# Reading a nanobody interface on a bacterial carrier domain

The surface covered by this nanobody ran along a helix of a carrier domain-containing protein from Eubacteriales and across the neighbouring loops, mixing hydrophobic side chains with many acidic ones.

Target sequence: MEERIKNVILSVNDTIDLDDPDLNIAEDLDSMDIIALIAELEDEFDIEITMEEKNEENFENVDTLAQMIERLA

Starting nanobody: QVQLVETGGGLVQAGGSLRLSCATSGFTFSLADMGWYRQAPGKERELVASIDIFGSTNYADSVKGRFTISRDNAKNTISLEMNSLKPDDTAVYYCNIVLLLGRPNDNWGQGTQVTVSS

All structures and binding outcomes here were computed, and none was measured. Numbering is sequential along each chain, with no antibody scheme applied.

At the start, the binder's CDR1 lay against target M32, A39, M51 and K54, and CDR2 against target E48 and M51. CDR3 reached from the target's S31–I35 helical stretch to A26 and the region around K54–F59. A script chose the replacements, making each variant from the best design so far, called the working design. Replacements always refer to the binder.

## 1. F27→P, L31→S and S50→H

Binder F27 and L31, in CDR1, rested on target M32 and A39, while S50 in CDR2 touched target M51. Introduced into the working design, these replacements produced a large predicted loss in binding. No reliable pose emerged. Less hydrophobic contact, a proline-constrained loop or crowding by histidine could each have contributed.

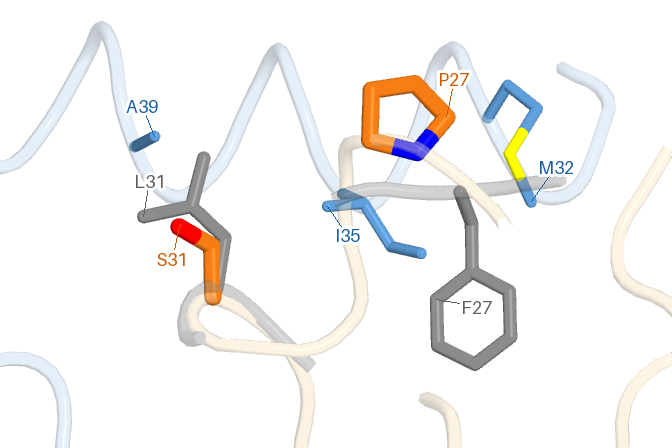
L31→S and F27→P are overlaid on the earlier pose near target M32, I35 and A39, with old side chains gray, new ones orange and target residues blue. Dashes in these pictures mark polar contacts in a single prediction; the description keeps to bonds found in a majority of the models.

## 2. S50→M, L100→P and D106→H

Binder S50 touched target M51, and D106 grazed target S31. L100, in CDR3, nestled among target A26, K54, N55, E56 and F59. Against the target, this variant was predicted to perform far worse than the working design, and its placement was uncertain. Proline may have bent CDR3 while withdrawing leucine from that hydrophobic patch.

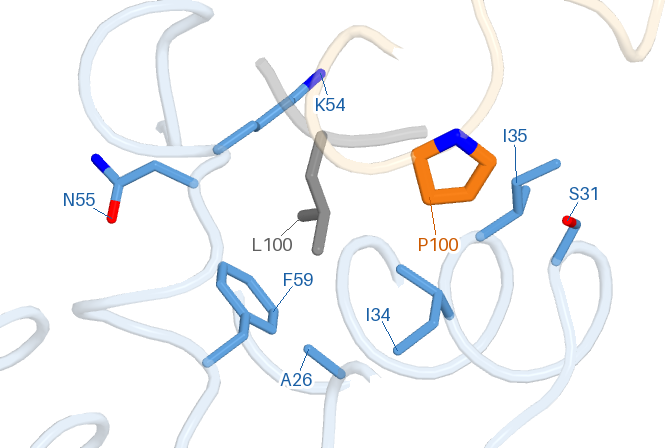
L100→P is shown with target A26, I34, K54 and F59.

## 3. N58→G and L99→K

Binder N58 in CDR2 had no lasting target contact, whereas L99 in CDR3 lay on target S31, I34 and I35. In silico, the pair lowered affinity sharply and left no dependable pose. A charge beside two isoleucines was probably costly, although glycine could also have loosened CDR2.

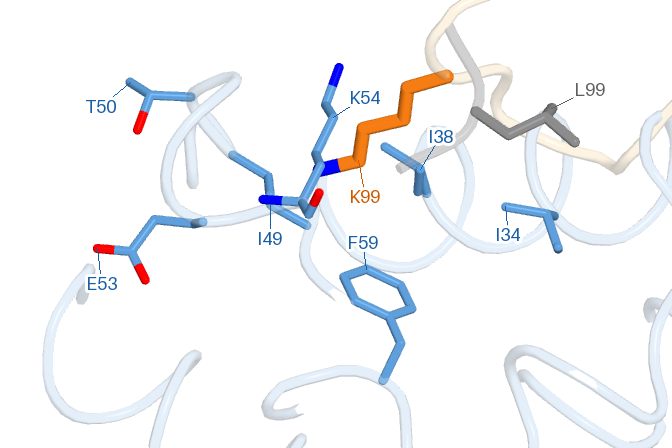
L99→K is overlaid on the earlier pose near target I34, I38, K54 and F59.

## 4. F27→K, D52→G and F54→D

Binder F27 contacted target M32, and in CDR2, D52 and F54 leaned on target M51 and E48. Per the model, binding moved downward relative to the working design, with no clear pose. Aspartate beside the acidic target E48 suggested repulsion, though the other replacements could have shared the blame.

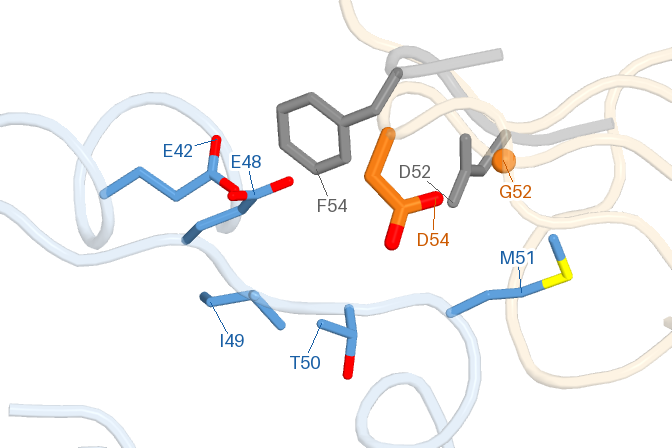
F54→D and D52→G are shown with target E42, E48 and M51.

## 5. F54→R and R103→K

Binder F54 lay against target E48, and R103 in CDR3 hydrogen-bonded to the backbone of target A26. The variant's predicted binding outperformed the working design's, and both replacements were carried forward.

Binder R54 still lay against target E48 but now formed salt bridges with both it and E42. Binder K103 traded the backbone bond for packing and a salt bridge with target E56, while binder D52 lost touch with target M51. Better charge matching was the likely benefit, since arginine's broad, positive tip can span neighbouring carboxylates. Neither replacement was tested alone.

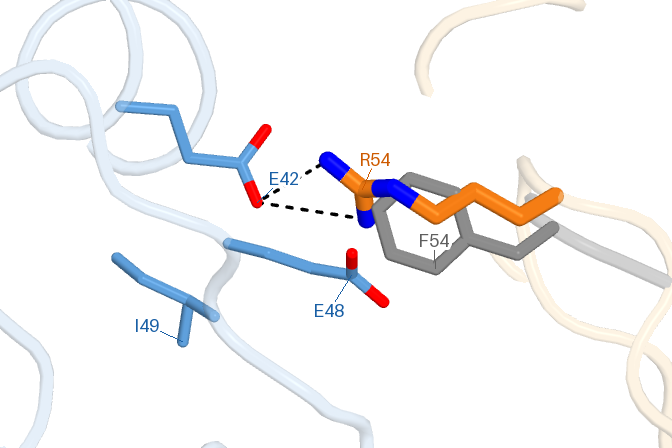
F54→R is shown with target E42, E48 and I49.

## 6. L100→S, L101→M and P104→T

Within CDR3, L100 now covered target A26, I34, K54, N55 and F59. Binder L101 touched target E52 and N55 and made a backbone-to-backbone hydrogen bond with target K54, while P104 had no persistent contact. Together, the replacements produced a predicted gain in binding, and all entered the working design.

Binder M101 took over the hydrophobic patch, contacting target A26, I34, K54, N55, E56 and F59, though without the backbone bond. S100 touched only target K54, and T104 stayed clear. Binder K103 now bonded to the backbones of target A26 and L29 and rested on S31. Binder D52 regained target M51, while binder F27, S50 and I97 lost their packing. The loop seemed to have reseated, perhaps because a small serine let flexible methionine reach in.

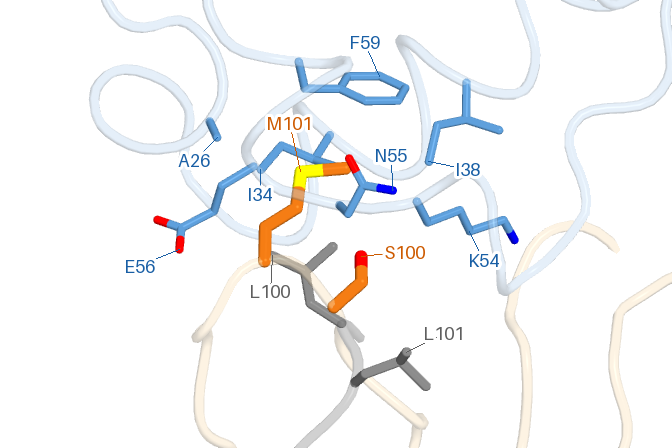
L101→M and L100→S are shown with target A26, I34, K54 and F59, with the old binder overlaid on the new pose.

## 7. I53→V, R54→K and K103→E

Binder I53 in CDR2 brushed target E42, R54 paired with target E42 and E48, and K103 bonded to the target backbone at A26 and L29. The variant was predicted to perform far worse than the working design and could not be placed reliably. Glutamate cannot donate hydrogen bonds to backbone carbonyls, and it probably brought unwelcome charge near target E27 and D30.

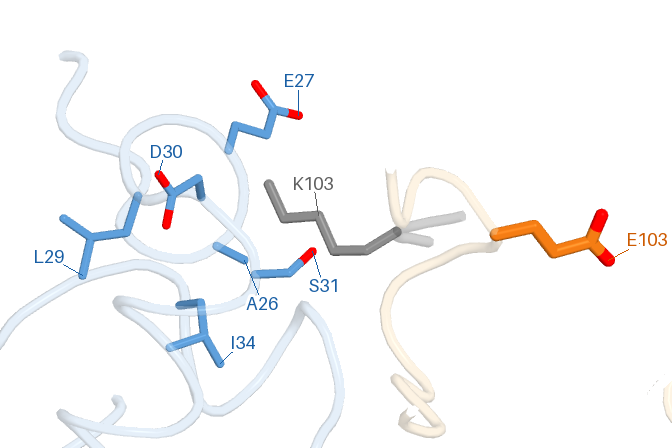
K103→E is shown with target A26, E27, L29 and D30.

## 8. R54→K and K103→N

Binder R54 spanned target E42 and E48, and K103 held the backbone of target A26 and L29. In silico, these replacements greatly lowered affinity.

The new lysine kept the salt bridge to target E48 but missed E42, and N103 only skimmed the target's A26–D30 stretch. Binder V2 and F27 picked up target M32, and binder I97 picked up I35, but binder D52, V98 and S100 lost contacts. The extra hydrophobic packing apparently could not repay the weakened polar anchors.

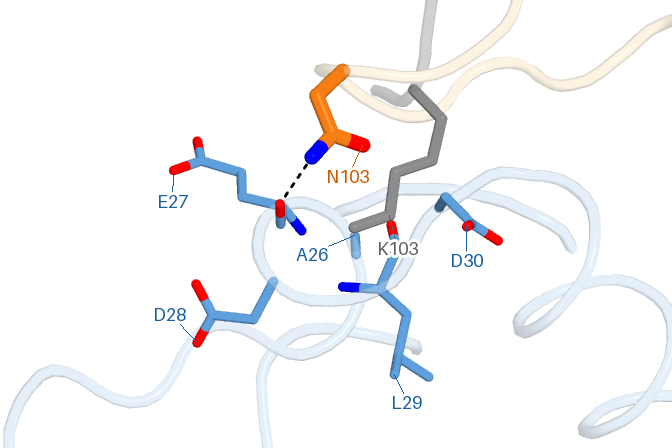
K103→N is shown with target A26, E27, L29 and D30, with the old binder overlaid on the new pose.

## 9. D52→Q and R54→Q

Binder D52 sat against target M51, and R54 engaged target E42 and E48. Modelled binding moved steeply downward from the working design, leaving the pose unresolved. Glutamine can form hydrogen bonds but not salt bridges, so losing arginine's charge was a plausible cause.

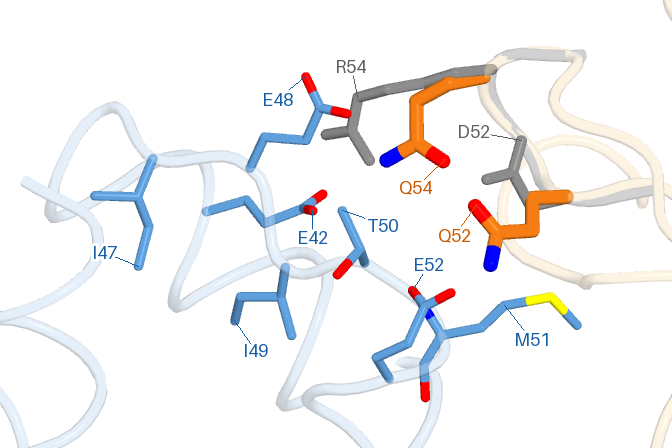
R54→Q and D52→Q are overlaid on the earlier pose near target E42, E48 and M51.

## 10. L99→D and S100→E

Binder L99 touched target S31, and S100 touched target K54. The variant's predicted binding fell far short of the working design's, without a trustworthy pose. Glutamate might have paired with the target lysine, but adjacent carboxylates probably suited neither the nearby isoleucines nor the target's overall negative charge.

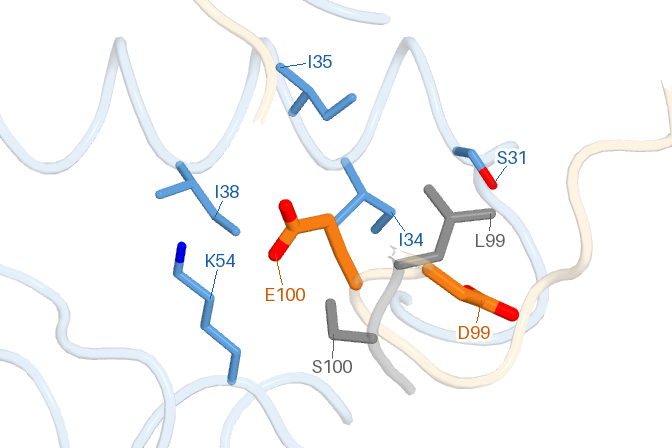
S100→E and L99→D are shown with target S31, I34, I35 and K54.

## 11. R54→Y, L99→I and M101→L

Binder R54 bridged target E42 and E48, L99 met target S31, and M101 occupied the patch around target I34 and F59. Introduced into the working design, the replacements caused a large predicted loss in binding. No pose was dependable. Tyrosine removed a positive charge, and even the conservative CDR3 changes altered branching, which may have spoiled the fit.

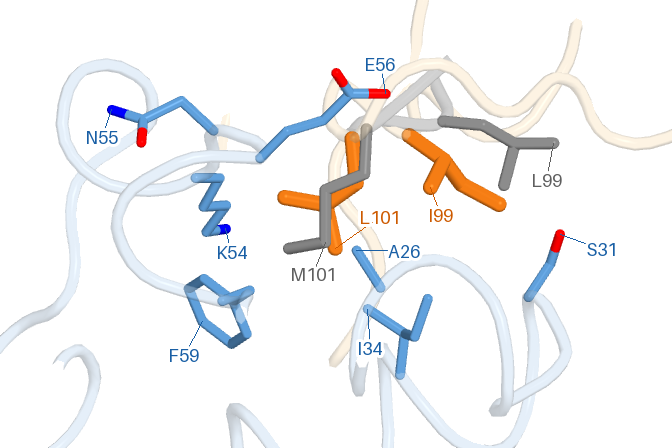
M101→L and L99→I are shown with target S31, I34 and F59.

## 12. R54→G, S100→L and M101→L

Binder R54 held the target's E42–E48 pair, S100 touched target K54, and M101 covered the hydrophobic patch. The variant was predicted to perform far worse than the working design, with its position unsettled. Restoring the starting leucines may have undone the CDR3 rearrangement, while glycine left no side chain to meet the glutamates.

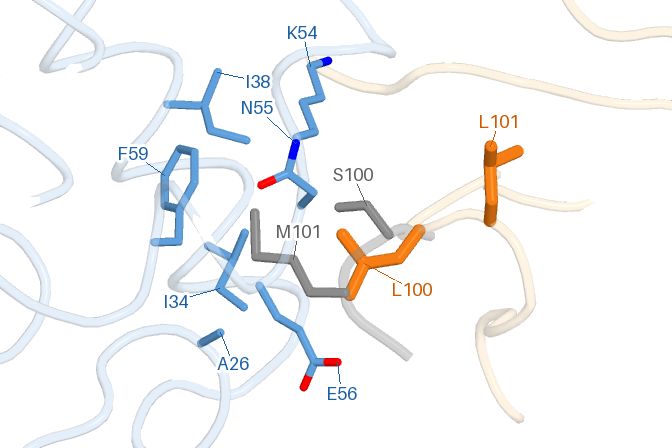
M101→L and S100→L are overlaid on the earlier pose near target A26, I34, K54 and F59.

## 13. L99→F, M101→L and K103→R

Binder L99 contacted target S31, M101 lay in the hydrophobic patch, and K103 bonded to the target backbone at A26 and L29. In silico, this combination lowered affinity substantially.

Binder F99 still touched target S31. L101 kept target I34, K54, N55 and F59 but missed A26 and E56, and R103 shifted to target E27, lying against it and bonding to its backbone. Binder F27 regained target M32, while S100 lost target K54. With R54 untouched, the loss pointed to CDR3, where similar chemistry apparently could not substitute for the same shape.

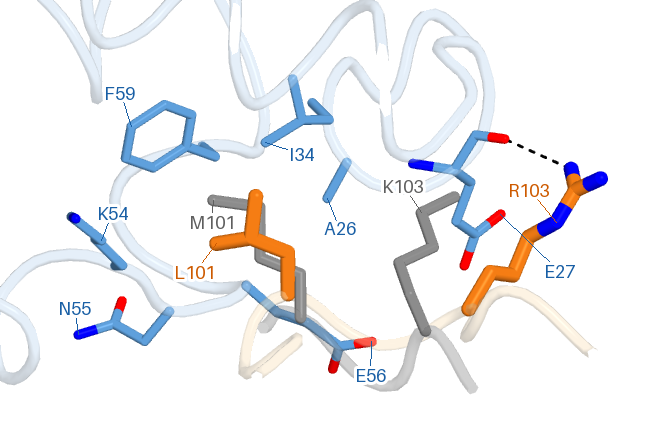
M101→L and K103→R are shown with target A26, E27, I34 and F59.

## 14. D33→G and R54→S

Binder D33 in CDR1 touched target M51 and formed a salt bridge with target K54, while binder R54 paired with target E42 and E48. Per the model, binding dropped far below the working design's, and no convincing pose remained. Removing the charge partners from both loops was the likely cause.

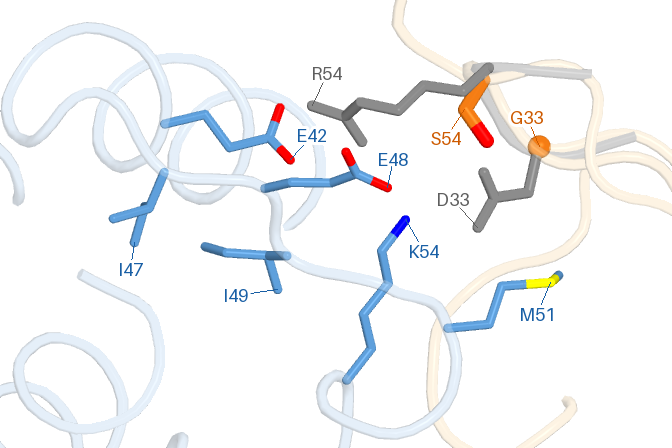
R54→S and D33→G are overlaid on the earlier pose near target E42, E48, M51 and K54.

## 15. D33→K and D52→V

Both binder aspartates contacted target M51, and D33 also paired with target K54. The variant was predicted to underperform the working design by a wide margin and lacked a reliable pose. Lysine facing lysine probably turned attraction into repulsion, although valine's part was not separated out.

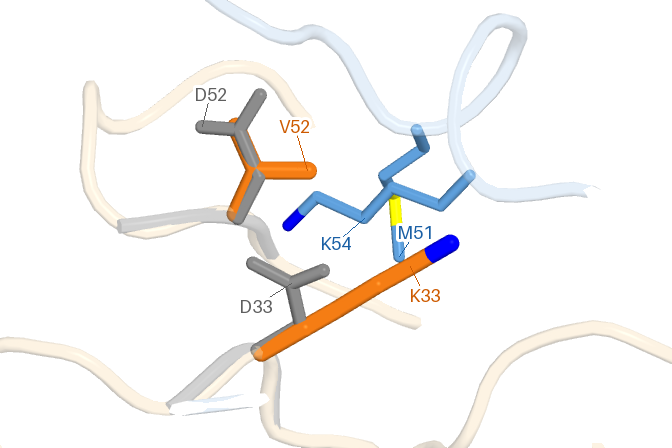
D33→K and D52→V are overlaid on the earlier pose near target M51 and K54.

## 16. L31→V, D52→E and I53→L

Binder L31 rested on target A39, D52 rested on target M51, and I53 grazed target E42. These replacements produced essentially no net change in predicted binding, and the working design was retained. V31 and E52 of the binder kept the same partners, and L53 only brushed target E42 and K54. These positions seemed to tolerate modest changes in shape.

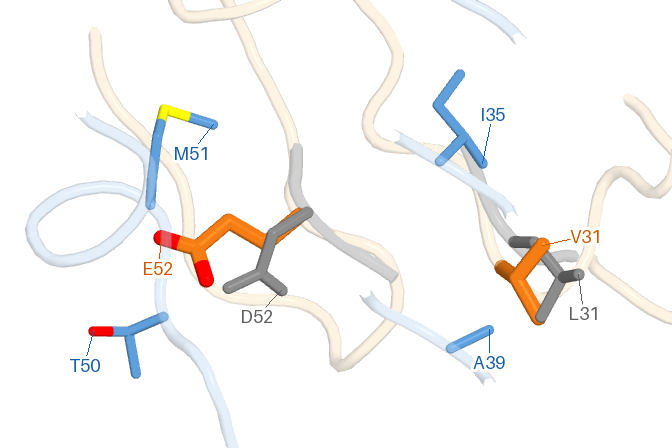
L31→V and D52→E are shown with target A39, T50 and M51.

## 17. S50→I, R54→N and L99→F

Binder S50 lay just within reach of target M51, R54 bridged target E42 and E48, and L99 touched target S31. Against the target, the variant was predicted to perform far worse than the working design, with no settled pose. Short, neutral asparagine presumably could not span the glutamates, and the bulkier residues may have added crowding.

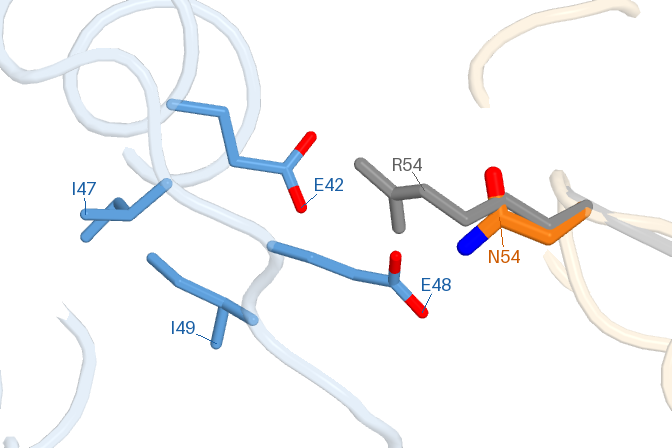
R54→N is overlaid on the earlier pose near target E42 and E48.

## 18. R54→F and M101→L

Binder R54 engaged target E42 and E48, and M101 covered the patch around target I34 and F59. In silico, returning both to their starting residues sharply lowered affinity and left the pose in doubt. Phenylalanine could form no salt bridges, and with serine at binder position 100, the starting leucine was no longer there to help cover the patch.

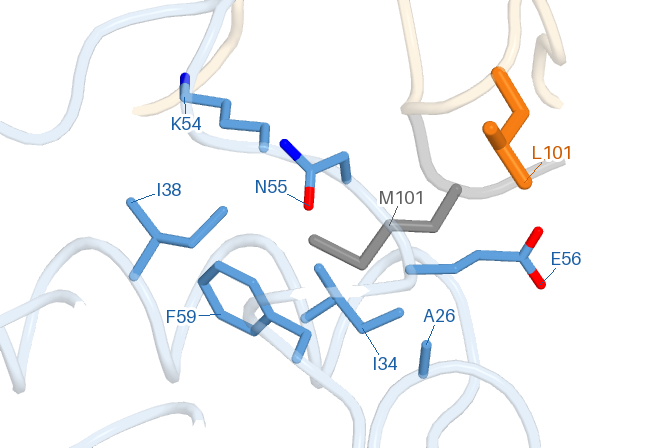
M101→L is overlaid on the earlier pose near target A26, I34 and F59.

## 19. L31→N and D52→E

Binder L31 lay on target A39, and D52 on target M51. Per the model, binding moved upward, and the variant became the working design.

Binder N31 kept the contact with target A39. Binder E52 stayed against target M51 and added a hydrogen bond to its backbone, plausibly through glutamate's longer reach. However, D52→E had brought neither that bond nor a net gain in variant 16, so its effect seemed to depend on the accompanying replacements. The contacts did not explain asparagine's role.

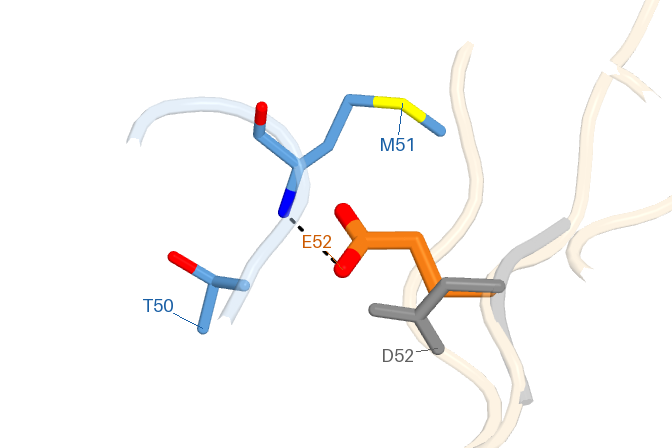
D52→E is shown with target T50 and M51.

## What the predictions favor on this target

Variant 19 was the best design overall, with a confidently modelled interface and far better predicted binding than the start. It carried L31→N, D52→E, F54→R, L100→S, L101→M, R103→K and P104→T.

Final nanobody: QVQLVETGGGLVQAGGSLRLSCATSGFTFSNADMGWYRQAPGKERELVASIEIRGSTNYADSVKGRFTISRDNAKNTISLEMNSLKPDDTAVYYCNIVLSMGKTNDNWGQGTQVTVSS

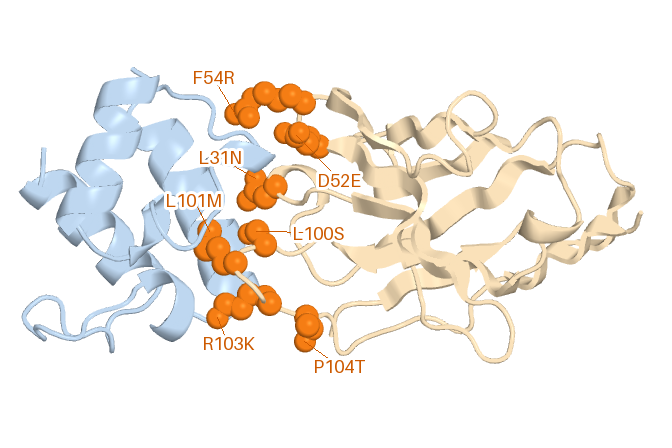
The whole final complex is shown with the target pale blue, the binder pale orange and the side chains that differ from the start as orange spheres.

Because replacements always came in groups, each preference is an inference. The predictions favored matched charges, with arginine at binder position 54 spanning target E42 and E48, and aspartate at binder position 33 facing target K54. Glutamate at binder position 52 suited target M51 and its backbone when accompanied by asparagine at 31, beside target A39.

In CDR3, they favored flexible methionine at 101 on the patch around target A26, I34 and F59, with a small serine at 100. Leucine at 99 lay against target S31, and lysine at 103 reached the target backbone at A26 and L29.

The predictions argued against charges at binder position 99, acids at 54, 100 or 103, proline at 100, and removing or reversing the charge at 33. Even conservative swaps deserved caution once the loops had settled, as every variant that replaced binder R54, M101 or K103 was predicted to bind far worse.